Client: The target is a polymerase nucleotidyl transferase domain-containing protein.

Target sequence: MSRDARTAGETVEAWLATAVERLVRELDPERILLFGSHARGTAGRRSDLDLIVVWDTQLEPLERIGRVLELLADAPRSVDVLVYTPAEFAERADLPFLRGVLREARVLYERGEAPARGQALAPPG

Starting nanobody: QLQLVESGGGLVQAGGSMRLSCAASRNIIYRLIGWHRQAPGKQRELVAKINFDKTNYADSVKGRFTISRDNTKNTVYLQMNSLKVEDTAVYYCAADGLLSPYGYWGQGTQVTVSS

Co-folded model of the target and the binder:
Amino acid sequence: MSRDARTAGETVEAWLATAVERLVRELDPERILLFGSHARGTAGRRSDLDLIVVWDTQLEPLERIGRVLELLADAPRSVDVLVYTPAEFAERADLPFLRGVLREARVLYERGEAPARGQALAPPG
Amino acid sequence: QLQLVESGGGLVQAGGSMRLSCAASRNIIYRLIGWHRQAPGKQRELVAKINFDKTNYADSVKGRFTISRDNTKNTVYLQMNSLKVEDTAVYYCAADGLLSPYGYWGQGTQVTVSS
């Protein structure tokens, strides 16, 4: 019996791990970043999830956002998404808006690494 | 997986300088990177961190230590000036991961400041 509308009790962190795996599978993005209040650790119960997806696509900007939000329709919070191509991201990283975002951002995925799991080395004892 | 390797530690006289390096096996330009230290019998503490181009320092090292990054070498540095005996510790470099804010750690490098 599949779960209906909501994964009751699913935390934002558990959902993010699933969402990252889904975005990677469906879009093969170069990078996924978290920013905003969740990245700063200041999120309230109703705070939006703010994501950047760096994805090599020919779609127009609003079509990119629509495609990503469709894949994230099961989110436990409202999701705001910015979608850049790799070229756009590289060109804009030092401009005021994206520079400010990047100063607080957390990397959720980078192409060439396995999605983060319990594989990290423990601190030396 | 991301690996971090610290180097540059050793023995230095008080008042001296030393530069630590943290080499990463993969691109770290957008990751939060922190230098932590643990003195004998003390809890590990954050010393300095860098996220993109924003740096922060513990009060005990502000003005003496500088964190920086060379993106072409996937390496983060900690320049330590005006060293004090109290700076003696094992220094660790750590990077942010998806489910753990410091999910990747190096093995550490010993810094010993003699009076």

Consultant: Every structure and outcome here comes from a model's prediction, and none from an experiment.

Client: Numbering each chain sequentially, what happens with alanine in place of Gly97 and phenylalanine in place of Leu98, in the binder's CDR3 loop?

Consultant: Gly97 grazes target Arg106, while Leu98 rests on target Leu108 and Ala116. The mutant is predicted to bind more tightly and becomes the template for further substitutions. Ala97 makes a backbone hydrogen bond to Arg106, and Phe98 also reaches Leu16 and Ala17 on a target helix. The ring probably covers this hydrophobic patch better, though either substitution could be responsible.

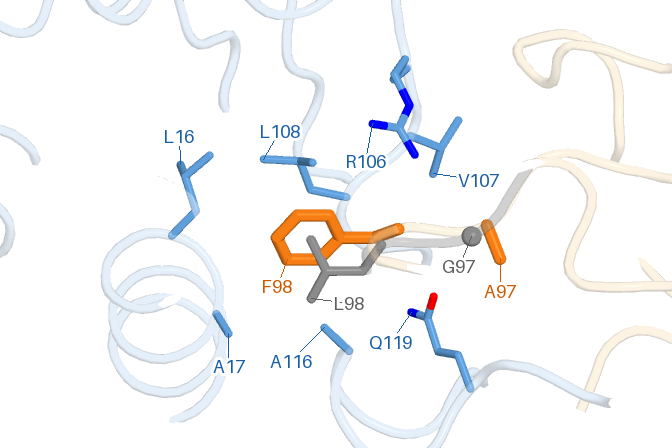
Phe98 and Ala97 near target Leu16, Arg106 and Leu108, with old side chains gray, new ones orange and target residues blue. These views use one predicted model apiece and draw its polar contacts as dashes; only those that persist from model to model count as bonds in the text.

Client: What about CDR1, with aspartate in place of Asn27, arginine in place of Tyr30 and tyrosine in place of Arg31?

Consultant: Asn27 brushes the target's Arg31, which Tyr30 contacts along with target Phe89 and Leu102. The binder's own Arg31 touches target Val107 and pairs with Glu113. Predicted binding is far weaker, with no reliable placement on the target. Losing both aromatic packing and a salt bridge may explain it.

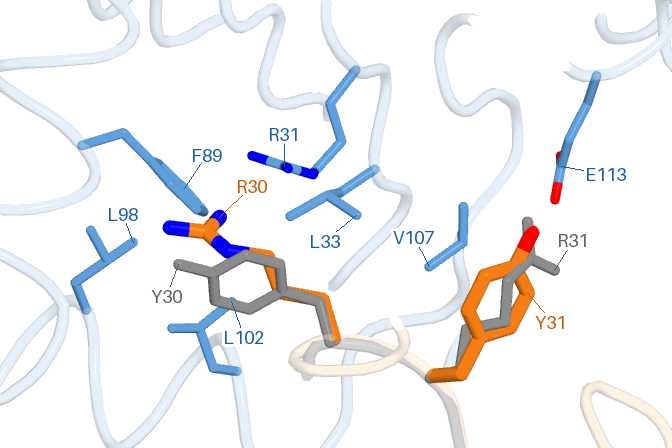
Arg30 and Tyr31, overlaid on the template's pose, near target Phe89, Leu102 and Glu113.

Client: And arginine in place of Leu99, tyrosine in place of Pro101 and leucine in place of Gly103?

Consultant: In CDR3, Leu99 lies against target Glu13, while Pro101 and Gly103 skim target Arg106 and Leu121. This mutant is much less likely to bind, by the model. Its position is uncertain, but replacing proline and glycine could reshape the loop.

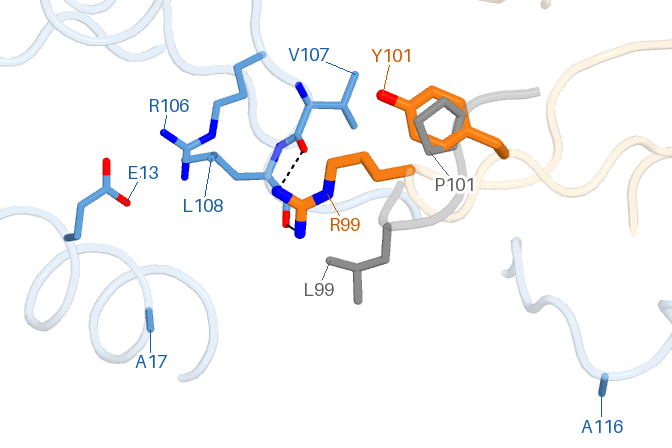
Arg99 and Tyr101 near target Glu13, Arg106 and Leu108.

Client: How about phenylalanine in place of Tyr30, with glycine in place of Ala97?

Consultant: Tyr30 sits against target Arg31, Phe89 and Leu102, and Ala97 has its backbone bond to target Arg106. The mutant underperforms in silico. Phe30 keeps the same neighbors, but Gly97 loses the bond, suggesting that a more flexible backbone is the cost.

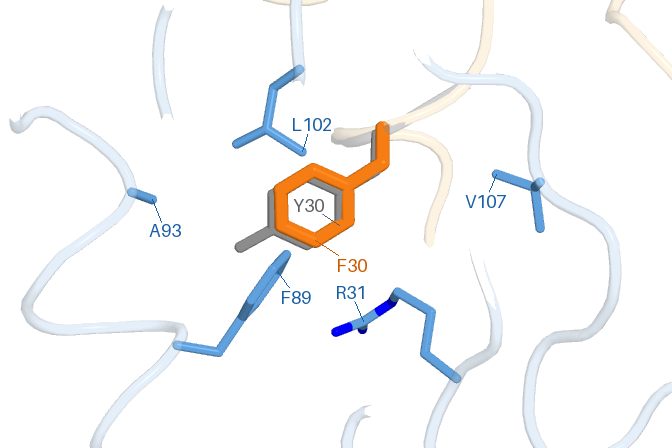
Phe30 near target Arg31, Phe89 and Leu102.

Client: In CDR2, what of lysine in place of Phe52 and tyrosine in place of Asp53?

Consultant: Phe52 covers target Ala93, Arg99 and Leu102, and Asp53 forms salt bridges with target Arg99 and Arg103. The mutant is predicted to bind far more weakly, and no convincing complex emerges. Removing a negative charge and adding a positive one probably suits this arginine-bearing helix poorly.

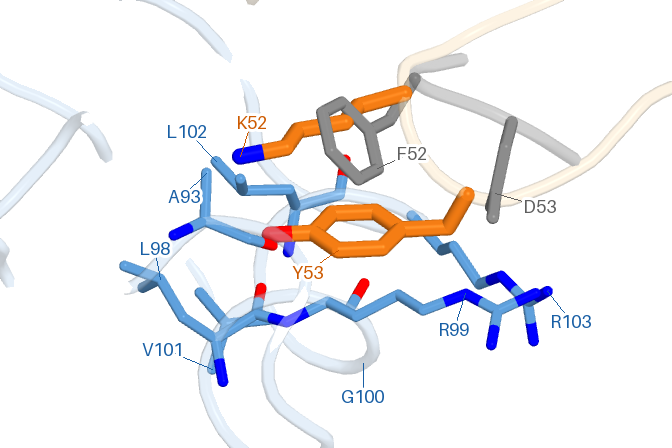
Lys52 and Tyr53, overlaid on the template's pose, near target Arg99, Leu102 and Arg103.

Client: Suppose we have methionine in place of Tyr30, glutamine in place of Ala97 and valine in place of Phe98?

Consultant: Tyr30 meets the target's Phe89 patch, Ala97 bonds to target Arg106, and Phe98 spans target Leu16, Ala17, Leu108 and Ala116. Predicted binding is much weaker. The model cannot settle on an arrangement, perhaps because two hydrophobic patches lose their aromatic partners together.

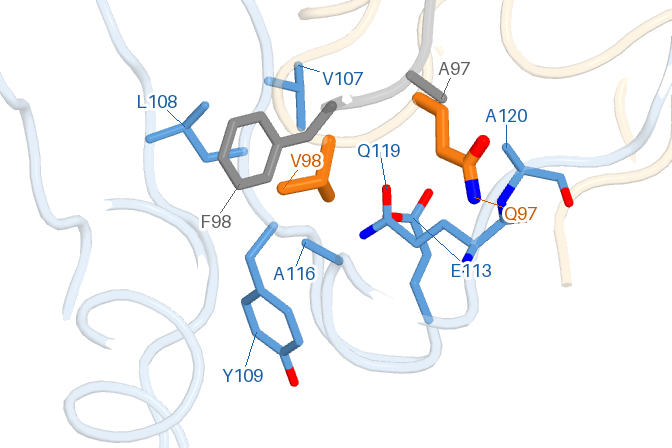
Val98 and Gln97, overlaid on the template's pose, near target Val107, Leu108 and Ala116.

Client: What do aspartate in place of Tyr30 and valine in place of Phe52 do?

Consultant: Both rings touch target Leu102, with Tyr30 also on Phe89 and Phe52 on Ala93. The mutant heavily underperforms in silico and has no dependable pose. Aspartate is probably costly to bury here, and valine may be too short to replace a ring.

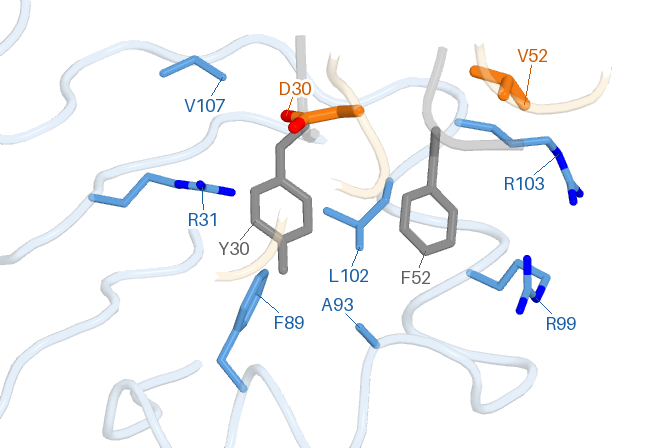
Asp30 and Val52 near target Phe89, Ala93 and Leu102.

Client: And leucine in place of both Arg31 and Asn51, plus histidine in place of Tyr104?

Consultant: Binder Arg31 pairs with target Glu113, Asn51 in CDR2 hydrogen-bonds to the backbone of target Arg103 and Ala105, and Tyr104 in CDR3 touches target Gln119. By the model, binding is far less likely. The new contacts are unresolved, but leucine side chains can supply neither the salt bridge nor the hydrogen bonds, a plausible cause.

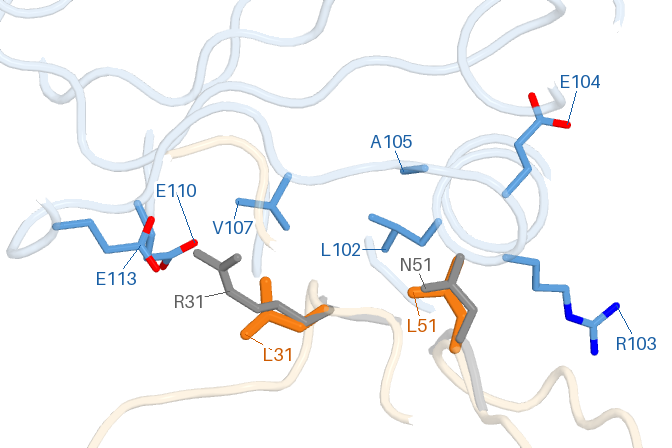
Leu51 and Leu31, overlaid on the template's pose, near target Arg103, Ala105 and Glu113.

Client: What about phenylalanine in place of both Tyr30 and Leu99, with arginine in place of Asn51?

Consultant: Tyr30 lies on the target's Phe89 patch, Leu99 meets target Glu13, and Asn51 holds the target backbone. The mutant is predicted to bind much more weakly, without a trustworthy placement. Since Phe30 preserves its packing in an earlier mutant, suspicion falls on Phe99, or on Arg51 being too long for asparagine's spot.

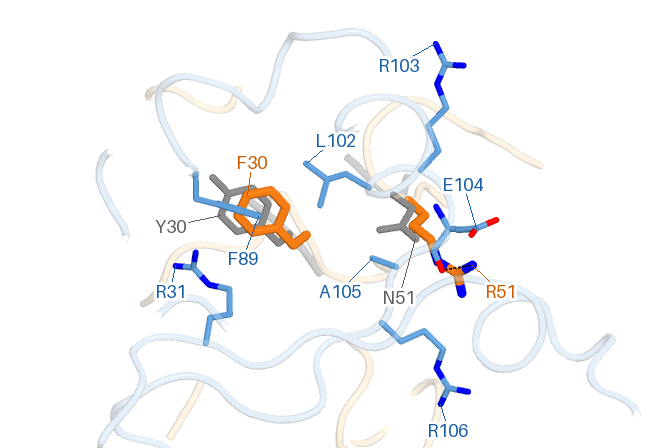
Phe30 and Arg51 near target Phe89, Arg103 and Ala105.

Client: How about arginine in place of both Ile29 and Gly103, with phenylalanine in place of Tyr30?

Consultant: Ile29 in CDR1 has no steady partner, Gly103 skims target Leu121, and Tyr30 contacts target Arg31, Phe89 and Leu102. Predicted binding is far stronger, and this mutant becomes the template. Arg29 forms a salt bridge with target Asp94, and Phe30 adds target Ala93. Binder Arg103 hydrogen-bonds to the backbone of target Ala114 and Pro115 and leans on Ala116, while binder Arg31 gains a bridge to target Glu110. The new arginines plausibly anchor two separate target loops, though no substitution can be credited alone.

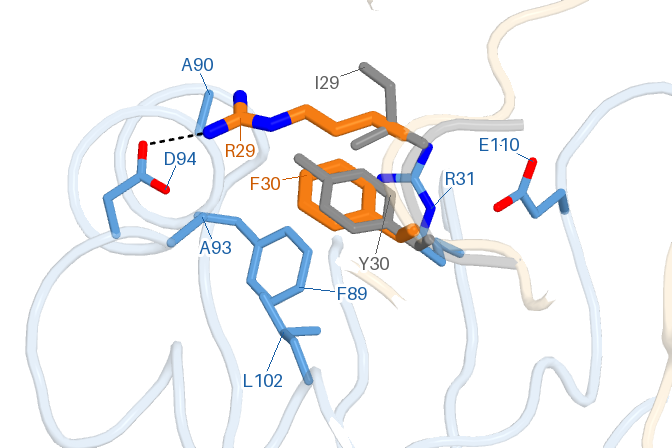
Phe30 and Arg29 near target Phe89, Ala93 and Asp94.

Client: What follows from tyrosine in place of Arg31, phenylalanine in place of Leu99 and serine in place of Arg103?

Consultant: Binder Arg31 bridges target Glu110 and Glu113, Leu99 now nestles among target Glu13, Leu16, Ala17 and Leu108, and binder Arg103 grips the target's Ala114 loop. The mutant underperforms badly in silico, with no clear binding geometry. Losing both arginines' polar contacts is a likely cause, and Phe99 might also crowd the helix.

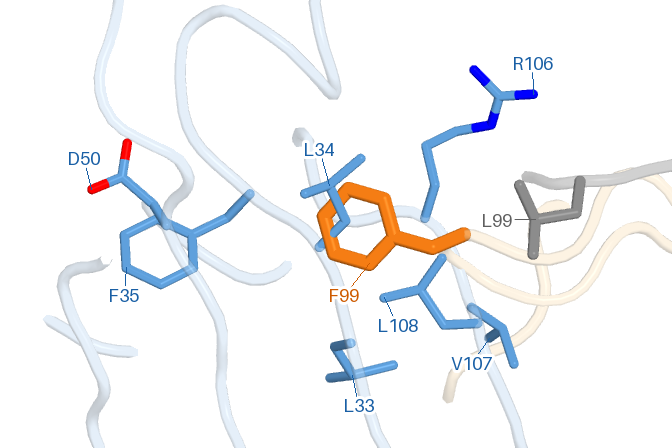
Phe99, overlaid on the template's pose, near target Leu34, Arg106 and Leu108.

Client: And proline in place of Arg29, arginine in place of Lys54 and asparagine in place of Ser100?

Consultant: Arg29 pairs with target Asp94, Lys54 in CDR2 touches target Arg103, and Ser100 in CDR3 touches target Gln119. The model finds this mutant much less likely to bind and cannot place it reliably. Proline removes a charge and may distort CDR1, but the milder substitutions could contribute.

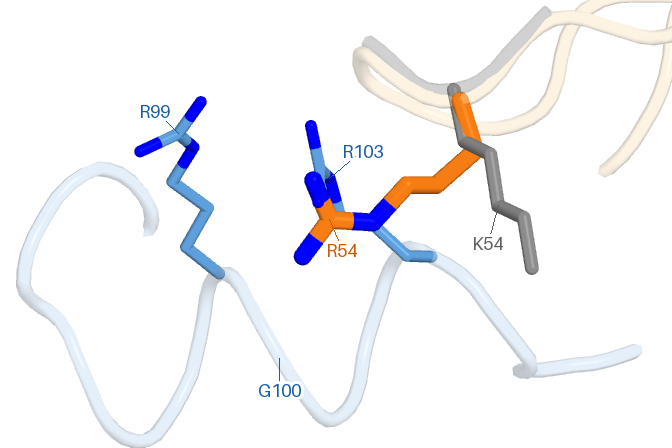
Arg54, overlaid on the template's pose, near target Arg99, Gly100 and Arg103.

Client: What of tyrosine in place of Phe30 and isoleucine in place of Leu99?

Consultant: Phe30 contacts target Arg31, Phe89, Ala93 and Leu102, and Leu99 lies against the target's Glu13 helix and Leu108. Predicted binding is weaker. Tyr30 loses Ala93, Ile99 trades Glu13 for target Ala116, and binder Arg31 loses its bridge to target Glu110. The added hydroxyl or the altered branching may shift the fit, despite new contacts elsewhere.

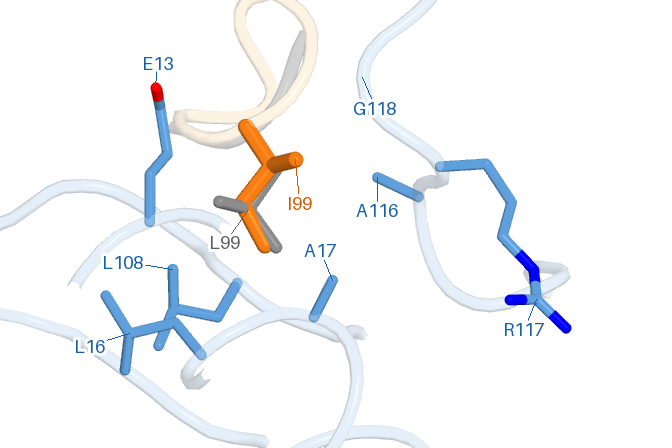
Ile99 near target Leu16, Ala17, Leu108 and Ala116.

Client: How does aspartate in place of Phe30 fare, with glutamine in place of Pro101?

Consultant: Phe30 occupies the target's Phe89 patch, while Pro101 only brushes target Arg106. The mutant is predicted to bind far more weakly, and its pose is uncertain. This fits a penalty for charge at position 30, although losing proline could also loosen CDR3.

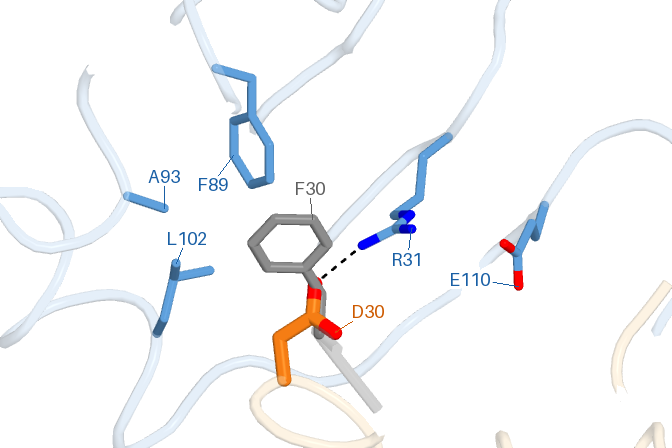
Asp30 near target Arg31, Phe89 and Leu102.

Client: What about glycine in place of both Ala97 and Arg103?

Consultant: In this template Ala97 only grazes target Arg106 and Val107, while binder Arg103 bonds to the backbone of target Ala114 and Pro115. Predicted binding is much weaker. Gly97 keeps the light contacts, Gly103 instead makes a backbone bond with target Leu121, and Phe98 slips off target Glu13 and Leu34 toward Ala17. The lost arginine anchor, extra flexibility or both are probably responsible.

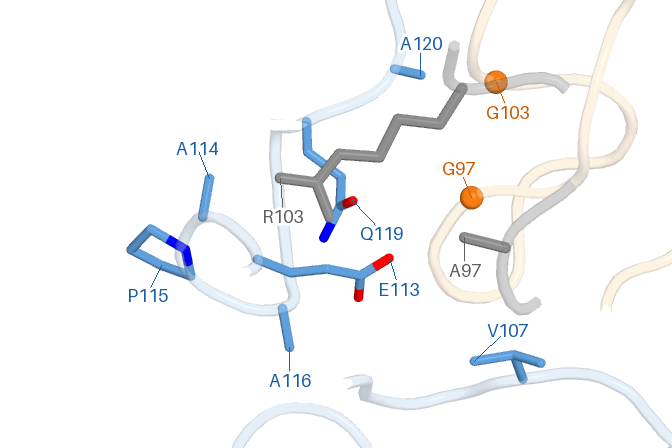
Gly103 and Gly97 near target Val107, Ala114, Pro115 and Ala116.

Client: And glutamine in place of Asn51, with leucine in place of Asp53?

Consultant: Asn51 bonds to the backbone of target Arg103 and Ala105, and Asp53 pairs with target Arg99 and Arg103. This mutant is far less likely to bind, by the model, and lacks a credible pose. Leucine cannot form salt bridges, and glutamine's extra length may misalign the hydrogen bonds.

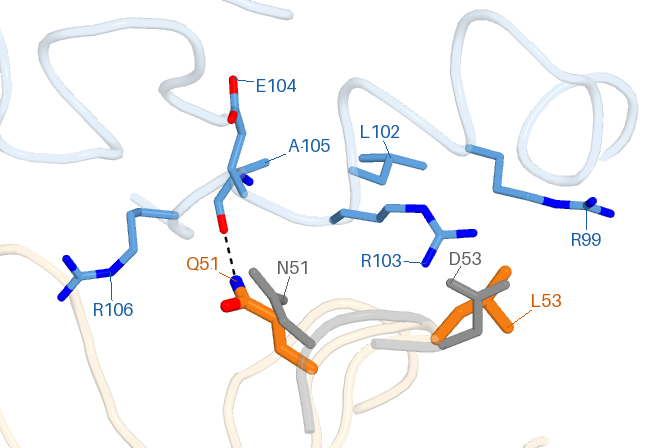
Gln51 and Leu53 near target Arg99, Arg103 and Ala105.

Client: What happens with glutamate in place of Phe30, glycine in place of Arg31 and valine in place of Phe98?

Consultant: Phe30 covers the target's Phe89 patch, and binder Arg31 bridges target Glu110 and Glu113. Phe98 contacts target Glu13, Leu16, Leu34, Arg106 and Leu108, with a backbone bond to Val107. The mutant underperforms by a wide margin in silico. No well-defined complex appears, probably because two rings and the salt bridges go at once.

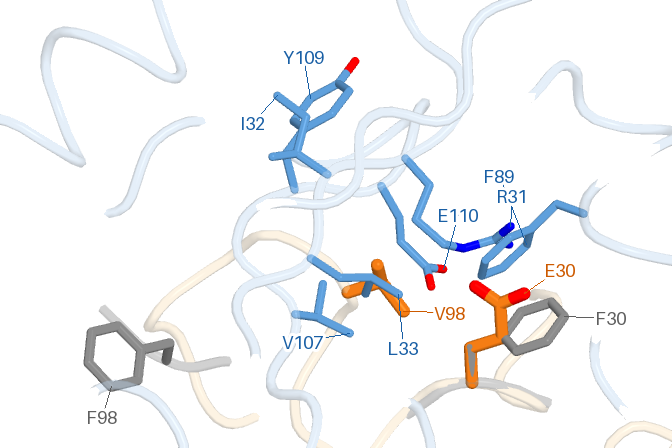
Val98 and Glu30, overlaid on the template's pose, near target Arg31, Phe89 and Val107.

Client: Which design is best overall?

Consultant: The template carrying Arg29, Phe30, Ala97, Phe98 and Arg103 is predicted to bind far more tightly than the starting nanobody, with a confidently modelled interface.

Its sequence: QLQLVESGGGLVQAGGSMRLSCAASRNIRFRLIGWHRQAPGKQRELVAKINFDKTNYADSVKGRFTISRDNTKNTVYLQMNSLKVEDTAVYYCAADAFLSPYRYWGQGTQVTVSS

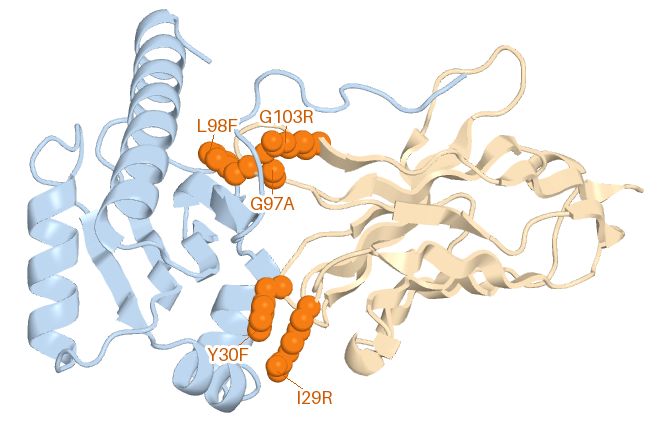
The whole final complex, with the target pale blue, the binder pale orange and side chains that differ from the start as orange spheres.

Client: What does this target want from a binder?

Consultant: The predictions favor hydrophobic side chains on two patches: binder Phe30 and Phe52 around target Ala93 and Leu102, and binder Phe98 and Leu99 around target Leu16 and Leu108. Beside these they favor complementary charges, with binder Arg29 facing Asp94, Arg31 facing Glu110 and Glu113, and Asp53 facing Arg99 and Arg103. The target's backbone offers hydrogen bonds to a short amide at binder position 51 and a long arginine at 103.

Because every mutant combines substitutions, these preferences are inferences. They argue against charge at binder position 30, valine for the rings at 52 or 98, and glycine at 97, and against giving up the polar contacts of binder Arg31, Asn51, Asp53 and Arg103.